# Study Guide: What Strengthens a Small Helical Binder Against an LCCL Domain-Containing Protein

The target is an LCCL domain-containing protein from Elsinoaceae, possibly shown here as a single domain. The binder is a minibinder of 70 residues.

Target sequence: MAVPAGTSVRQLGTLPGSFEFNKKLSDSDDKMLDLQGIGWIMRQAIKHSGVTLNIHSKTDDKGVFHLDIEQIASGGYKNWEYRPMDWEVQQKEDGAYGQIKLKSRFVDASEIGNGFLKNGFSGEVINTYSESVGLKGDQWQADQVWGIETVDGGPHYTRHIHFTRGNEVLDIRKVYDFKPTA

Starting binder sequence: LTAEMLRSLQKYVEEHPEEWTLDEFLRFMKELKELIRAERRKADRSEEVIRAMKEFYRGAKAVYRAKKNQ

Backbone model:
Amino acid sequence: MAVPAGTSVRQLGTLPGSFEFNKKLSDSDDKMLDLQGIGWIMRQAIKHSGVTLNIHSKTDDKGVFHLDIEQIASGGYKNWEYRPMDWEVQQKEDGAYGQIKLKSRFVDASEIGNGFLKNGFSGEVINTYSESVGLKGDQWQADQVWGIETVDGGPHYTRHIHFTRGNEVLDIRKVYDFKPTA
Amino acid sequence: LTAEMLRSLQKYVEEHPEEWTLDEFLRFMKELKELIRAERRKADRSEEVIRAMKEFYRGAKAVYRAKKNQ
Repeated sequence: MAVPAGTSVRQLGTLPGSFEFNKKLSDSDDKMLDLQGIGWIMRQAIKHSGVTLNIHSKTDDKGVFHLDIEQIASGGYKNWEYRPMDWEVQQKEDGAYGQIKLKSRFVDASEIGNGFLKNGFSGEVINTYSESVGLKGDQWQADQVWGIETVDGGPHYTRHIHFTRGNEVLDIRKVYDFKPTA
Repeated sequence: LTAEMLRSLQKYVEEHPEEWTLDEFLRFMKELKELIRAERRKADRSEEVIRAMKEFYRGAKAVYRAKKNQ
């Protein structure tokens, strides 16, 4: 279902509830996962799992805003993403993706140069960039914009992904439904 | 892969056997055998994951045989 009217991206971690991946309204990410090195059986398991995001936020003692995101797949797979919104490069070992570099910020949608990434958004969005480190052959890059946009007549949390690896270019939109705490 | 993910996928495949072709069932069985062998070699191997993989292998083989004989 939609988020409350007037929800901003800064409020994602304070809304009482979770976000469920909407497979019907979302583009498939199977080819992207393949290009990221995820094996076929794992992709089949992901394809037939539900995904829930539990989003938390805080502002640290230095004034930096943090998004802490718990991603839960059906069957108990869990992953945490810790995103200080300071546009500083972090490097981490991700169990599924291997070594990656990432950085995240709040930015106005008008500052996003890529048309697919900004389409459907106005005002403040999250911009996050990641890339693989140390793969054989080409590294992949993912530039993403996360925001609130109208889907099926109501505001939804969505992620637009511009993914590249070598000559492959993929534009993927993911749509999430808000599930309020009962 | 967790045991619960394997069980969930097995249930889906057994309820929707049309989702995979005969060749995809064969690919699955081959790759699953390799995953079982890999898990057995780990020092921290999960017996629950191994059991779930073996059960899924048997279930996939049954679906494959039924589908092949139609």

The target's site is mostly one helix, contributing W40, I41, M42, R43, Q44, A45 and H48, with G75 and Y77 alongside. It is largely greasy and aromatic, with polar Q44 and H48 and positively charged R43. The binder answers with its N-terminal loop, helix 1, the loop at W20 and helix 2. In helix 2, E24, R27, F28 and E31 all pack on the target's W40, and F28, E31, L32 and L35 reach its I41.

Everything below is computed: the structures are modelled, and a score taken from the model, not a laboratory assay, decides how each mutant fares. The reference is the best design so far, beginning with the starting binder.

1. The first mutant carries L1->I + R27->W. In the reference, L1 packs on the target's M42, while R27 lies against the target's W40 with its positive charge close to the target's R43. Should L1->I + R27->W be considered a gain-of-binding variant? No, it is predicted to lose binding, and by a wide margin. The model finds no reliable placement for this binder, so there are no new contacts to read and the cause stays open. The reference is unchanged.

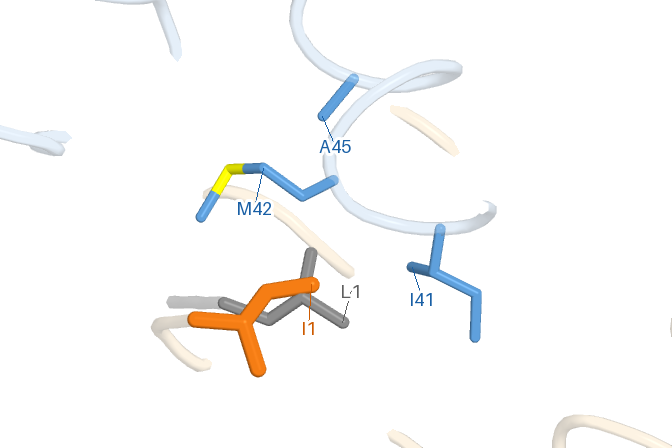
Close-up of L1->I, with the old side chain in gray, the new one in orange and the target's I41, M42 and A45 in blue. Only one of the repeated predictions is pictured each time, with dashes for its possible hydrogen bonds; the text goes by what most predictions agree on, which may be fewer bonds.

2. Next comes T2->I + E4->D. T2 only grazes the target's G75, and E4 packs on that same glycine. Describe the predicted binding consequence of the T2->I + E4->D variant. Decline. D4 still rests on G75, but I2 finds no lasting contact and the neighboring L1 lets go of the target's M42. That lost greasy contact may contribute, though either replacement could have caused it. The reference stays.

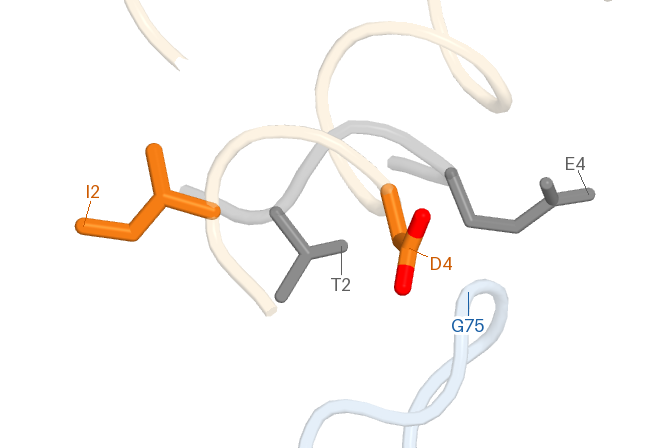
Close-up of E4->D and T2->I beside the target's G75.

3. This mutant joins L9->I + L35->I. L9 packs on the target's Q44, A45 and H48, and L35 on its I41. Does the L9->I + L35->I variant retain, exceed or fall short of the reference's binding? It is predicted to fall short. I35 keeps I41, while I9 exchanges H48 for W40. Elsewhere, L1 gains I41 and the E31 side chain hydrogen-bonds to the backbone of W40, but E4 loses G75 and W20 loses its packing and hydrogen bond with Q44. Isoleucine matches leucine in size but not in shape, which may be enough to unsettle the fit. The reference stays.

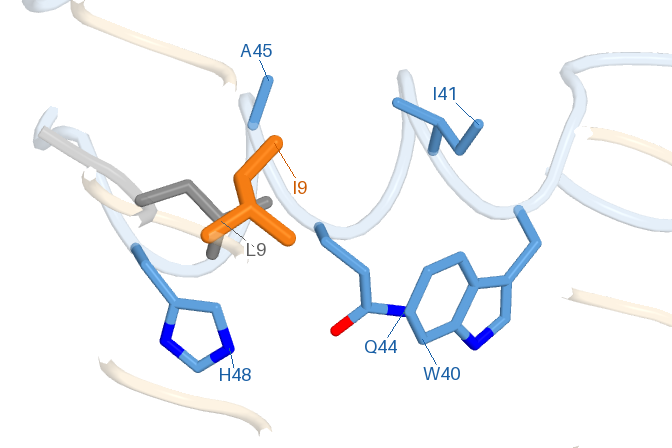
Close-up of L9->I with the target's W40, I41, Q44, A45 and H48.

4. Here the replacements are F28->L + E31->L. Both original residues pack on the target's W40 and I41. Would the F28->L + E31->L variant bind the target weaker than the reference, or stronger? Weaker, most likely, and the predicted drop is large. The model reaches no dependable pose, so the contacts cannot say why, or which replacement matters more. The reference stays.

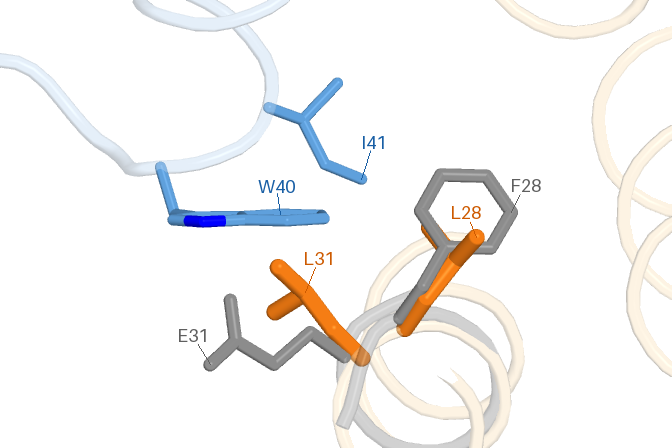
Close-up of F28->L and E31->L with the target's W40 and I41.

5. Now consider F28->Y + L32->E. F28 touches the target's W40 and I41, and L32 packs on I41. True or false: F28->Y + L32->E would cost the binder some of its predicted binding to the target. True, binding is expected to be lost. Y28 and E32 keep their predecessors' contacts, and the E31 side chain gains a hydrogen bond to the backbone of W40 while leaving I41. A likely reason is that E32 sets a charge against greasy I41, where leucine is better suited. The reference stays.

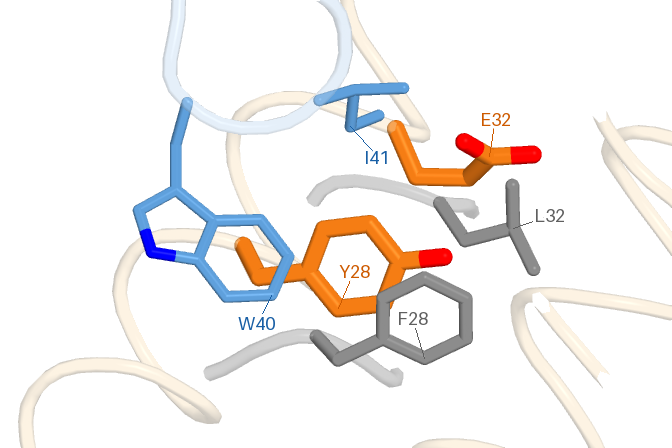
Close-up of F28->Y and L32->E with the target's W40 and I41.

6. The same two positions change again, as F28->H + L32->F. As before, F28 covers the target's W40 and I41, and L32 covers I41. Should F28->H + L32->F be considered a gain-of-binding variant? No, the prediction is a loss. H28 packs on W40 and hydrogen-bonds to it but no longer reaches I41; F32 still does, now joined by the binder's F56. Meanwhile L9 leaves A45, R27 leaves W40 and W20 loses its hydrogen bond to Q44. The larger ring at 32 may push its surroundings out of place, though the pair is not separated. The reference stays.

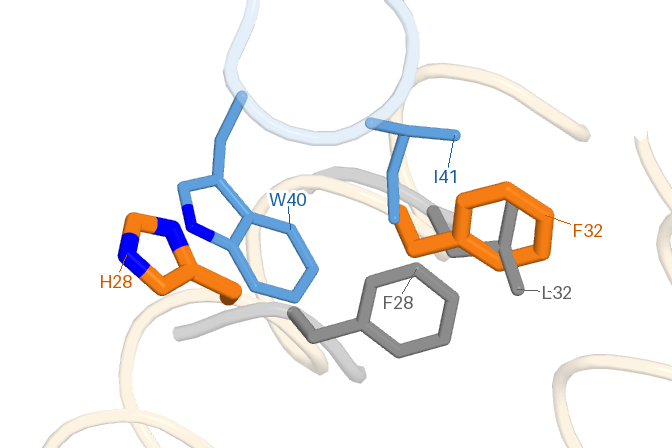
Close-up of F28->H and L32->F with the target's W40 and I41, the old binder laid onto the new pose.

7. This mutant has E24->G + F28->H. E24 packs on the target's W40, and F28 on W40 and I41. Describe the predicted binding consequence of the E24->G + F28->H variant. Decline. G24 makes no steady contact, and H28 holds only W40. The E31 side chain picks up hydrogen bonds to the backbone of W40 and I41, yet L9 loses A45 and H48, and W20 loses its hydrogen bond to Q44. Glycine has no side chain to lay on W40, a plausible part of the cost. The reference stays.

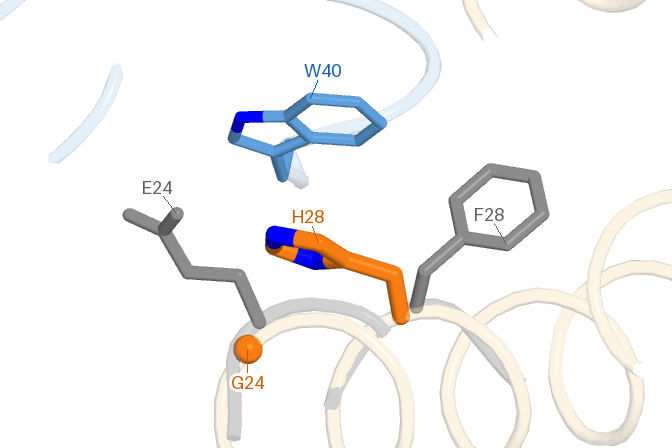
Close-up of F28->H and E24->G with the target's W40, the old binder laid onto the new pose.

8. Next is F28->L + L32->K. F28 packs on the target's W40 and I41, L32 on I41. Does the F28->L + L32->K variant retain, exceed or fall short of the reference's binding? By prediction, it falls short. L28 keeps W40 but not I41, and K32 has no steady partner. The binder's F56 moves onto I41, while L9 loses A45 and H48 and R27 loses W40. Lysine's charge probably suits the greasy spot by I41 poorly. The reference stays.

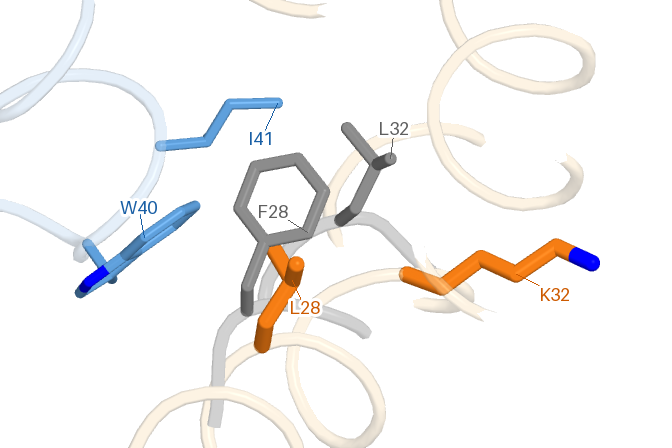
Close-up of F28->L and L32->K with the target's W40 and I41, the old binder laid onto the new pose.

9. Here L9->S + R27->M are made together. L9 packs on the target's Q44, A45 and H48; R27 packs on W40, near the like charge of R43. Would the L9->S + R27->M variant bind the target weaker than the reference, or stronger? Weaker, most likely, according to the model. The S9 side chain hydrogen-bonds to the backbone of Q44 and A45 but packs only on Q44, and M27 holds nothing steadily. W20 also loses Q44, although E31 gains backbone hydrogen bonds to W40 and I41. Small, polar serine probably cannot replace leucine's greasy bulk. The reference stays.

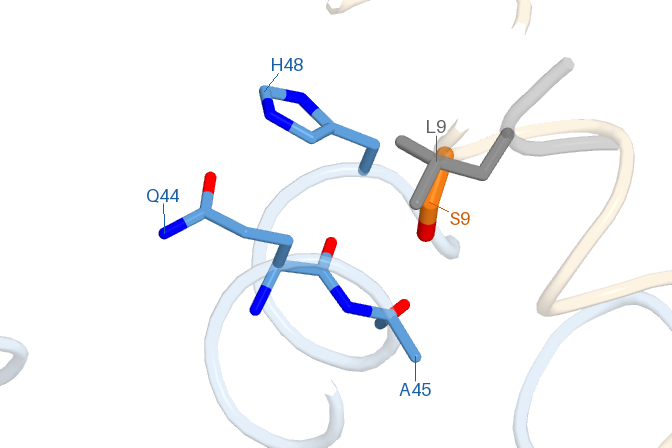
Close-up of L9->S with the target's Q44, A45 and H48.

10. The replacements are now E31->K + L35->I. E31 packs on the target's W40 and I41, and L35 on I41. True or false: E31->K + L35->I would cost the binder some of its predicted binding to the target. True, and the expected loss is large. No trustworthy pose emerges, so the reversed charge at 31 can be noted but not shown to be the cause. The reference stays.

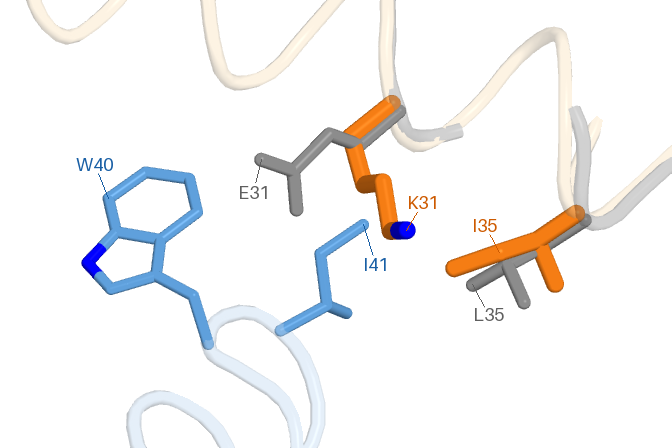
Close-up of L35->I and E31->K with the target's W40 and I41, the variant laid onto the earlier design's pose.

11. This mutant combines E24->Y + F28->L. E24 packs on the target's W40, and F28 on W40 and I41. Should E24->Y + F28->L be considered a gain-of-binding variant? Yes, it is predicted to gain binding, by a large margin. Y24 packs on W40 and hydrogen-bonds to Q44, while L28 keeps W40 and gives up I41, which L1 now reaches. W20 leaves Q44 for H48. Tyrosine offers both an aromatic face for W40 and a polar group for Q44, a plausible source of the gain, though the two replacements are never tested apart. This mutant becomes the reference.

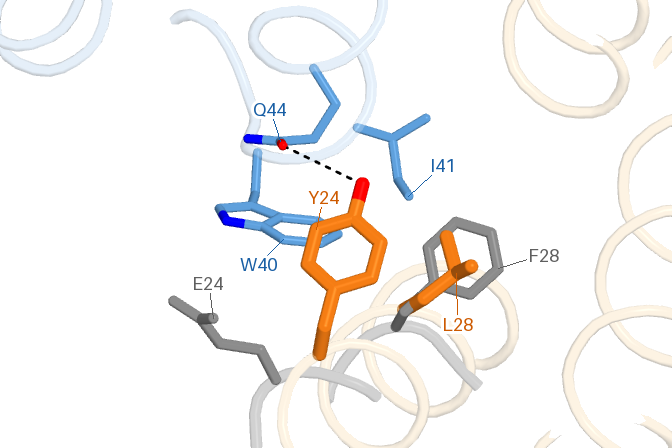
Close-up of F28->L and E24->Y with the target's W40, I41 and Q44.

12. On the new reference, the changes are Y12->F + E31->D. Y12 packs on the target's H48, and E31 on W40 and I41. Describe the predicted binding consequence of the Y12->F + E31->D variant. Decline, and a steep one. Yet F12 and D31 keep every contact of the residues they replace, and the only recorded loss is L1 from I41. That seems too little to explain so large a fall. The reference stays.

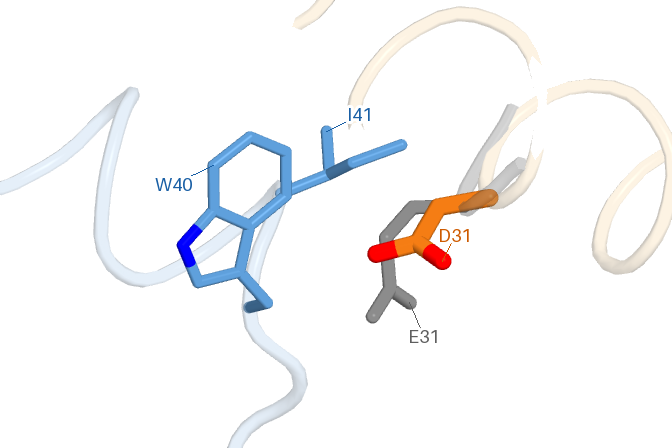
Close-up of E31->D with the target's W40 and I41.

13. Now take L6->I + R27->N. L6 just brushes the target's I41, and R27 packs on W40 close to R43. Does the L6->I + R27->N variant retain, exceed or fall short of the reference's binding? It falls far short in the prediction. N27 stays on W40 and I6 has no lasting contact, but L1 loses I41 and Y24 loses its hydrogen bond to Q44. Losing that polar link may matter, though which replacement disturbs it is unclear. The reference stays.

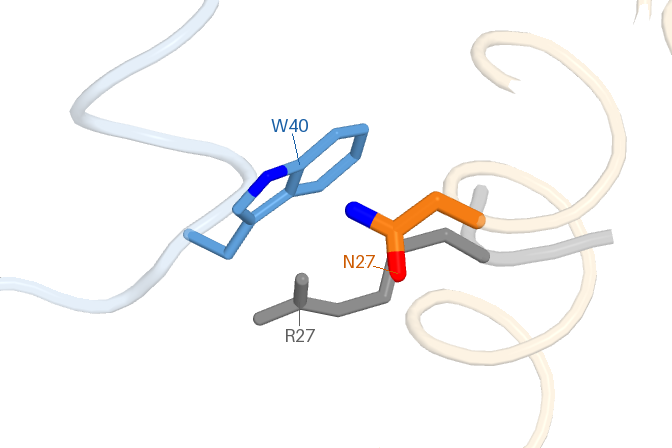
Close-up of R27->N with the target's W40.

14. This mutant carries M5->F + L9->G. M5 packs on the target's M42 and Y77, and L9 on Q44 and A45. Would the M5->F + L9->G variant bind the target weaker than the reference, or stronger? Weaker, most likely, in the model's view. The whole binder shifts: F5 moves onto Q44 and A45, G9 scarcely meets W40, and Y12, V13 and W20 crowd onto W40. Y12 and W20 give up H48, and Y24 loses its hydrogen bond to Q44. Glycine leaves a gap where leucine sat, which may be what allows the shift. The reference stays.

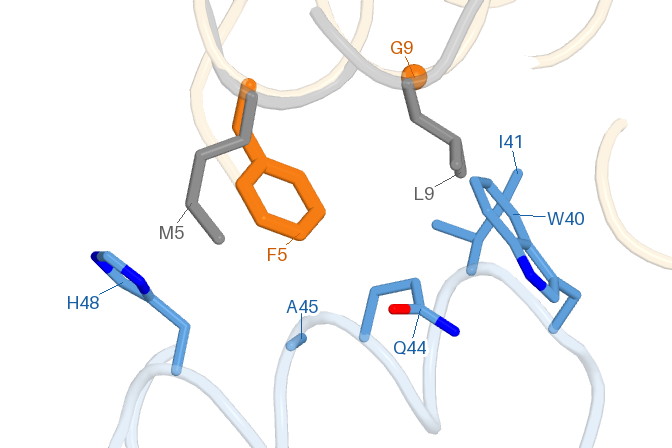
Close-up of M5->F and L9->G with the target's W40, I41, Q44, A45 and H48, the old binder laid onto the new pose.

15. Next, E31->M + L32->V. E31 packs on the target's W40 and I41, and L32 on I41. True or false: E31->M + L32->V would cost the binder some of its predicted binding to the target. True, with a large loss expected. The model cannot settle on a pose, leaving no contacts to explain the result. The reference stays.

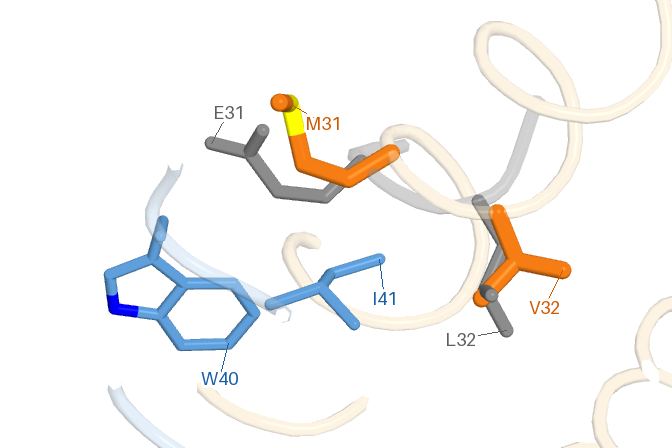
Close-up of E31->M and L32->V with the target's W40 and I41.

16. Here two leucines change, L6->M + L9->M. L6 lightly touches the target's I41, and L9 packs on Q44 and A45. Should L6->M + L9->M be considered a gain-of-binding variant? No, a large loss of binding is predicted. M6 touches I41 as lightly as before, while M9 keeps A45 but trades Q44 for I41. Methionine is longer and more flexible than leucine, so it may fill this spot less snugly. The reference stays.

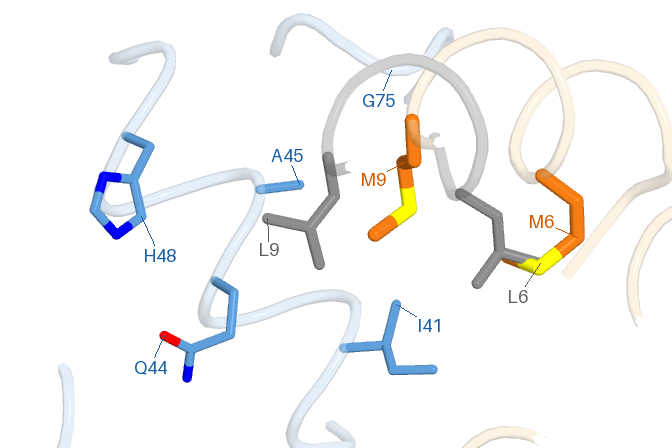
Close-up of L9->M and L6->M with the target's I41, Q44, A45, H48 and G75.

17. This mutant has E4->P + W20->F. E4 makes only light contact with the target's G75 and G76, and W20 packs on H48. Describe the predicted binding consequence of the E4->P + W20->F variant. Improvement. P4 packs firmly on G75 and F20 keeps H48, while S8 gains S74 and Y24 adds packing on Q44. Compact, uncharged proline may suit the glycine surface better than glutamate, but the pair is not separated. This mutant becomes the reference.

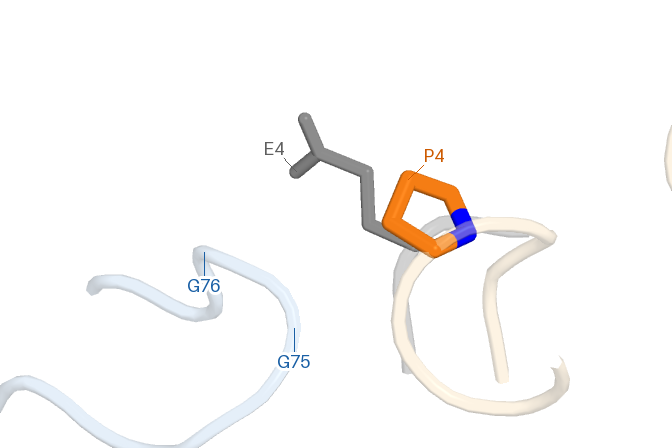
Close-up of E4->P with the target's G75 and G76.

The best design overall is this last reference, carrying E4->P, W20->F, E24->Y and F28->L. Its predicted binding is far better than the starting binder's, with a confidently modelled interface.

Final binder sequence: LTAPMLRSLQKYVEEHPEEFTLDYFLRLMKELKELIRAERRKADRSEEVIRAMKEFYRGAKAVYRAKKNQ

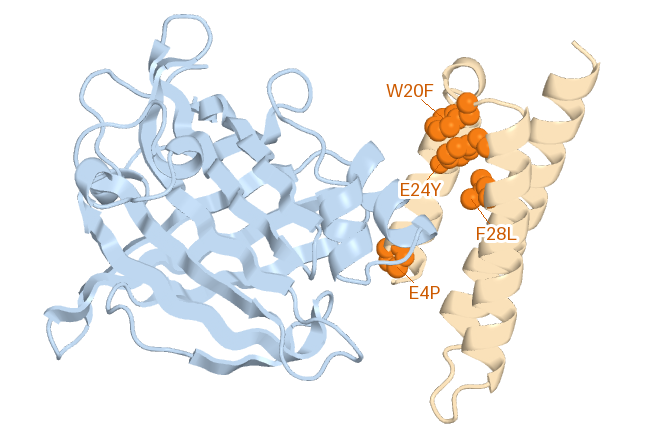
The whole final complex, with the target in pale blue, the binder in pale orange and the side chains that differ from the start as orange spheres.

What does this target want from a binder? The predictions favor a greasy, well-shaped surface along the target's helix, with a few polar groups placed where they have partners. Because every mutant changes two residues, these lessons concern combinations and remain tentative.

At position 9, leucine sits over Q44, A45 and H48, and mutants with isoleucine, serine, glycine or methionine there all fare worse. At 32, leucine against I41 outlasts glutamate, lysine, phenylalanine and valine, so both charge and altered greasy shapes look risky. Leucine at 35 is also best kept, since both mutants with isoleucine there decline.

Around W40, tyrosine at 24 with leucine at 28 is the favored pairing. Leucine at 28 is no remedy by itself, as it also appears in two losing mutants, and tyrosine or histidine there comes with losses too. Glutamate at 31 deserves caution: leucine, lysine, methionine and even aspartate all accompany large declines. Arginine at 27 is worth keeping despite nearby R43, because tryptophan, methionine and asparagine bring no gain.

At the edges, the predictions favor proline at 4 against G75 together with phenylalanine at 20 against H48. What to avoid, on this evidence, is charge facing I41, missing bulk at 9 or 24, and the assumption that a similar side chain, or an extra hydrogen bond, will make up for a disturbed fit.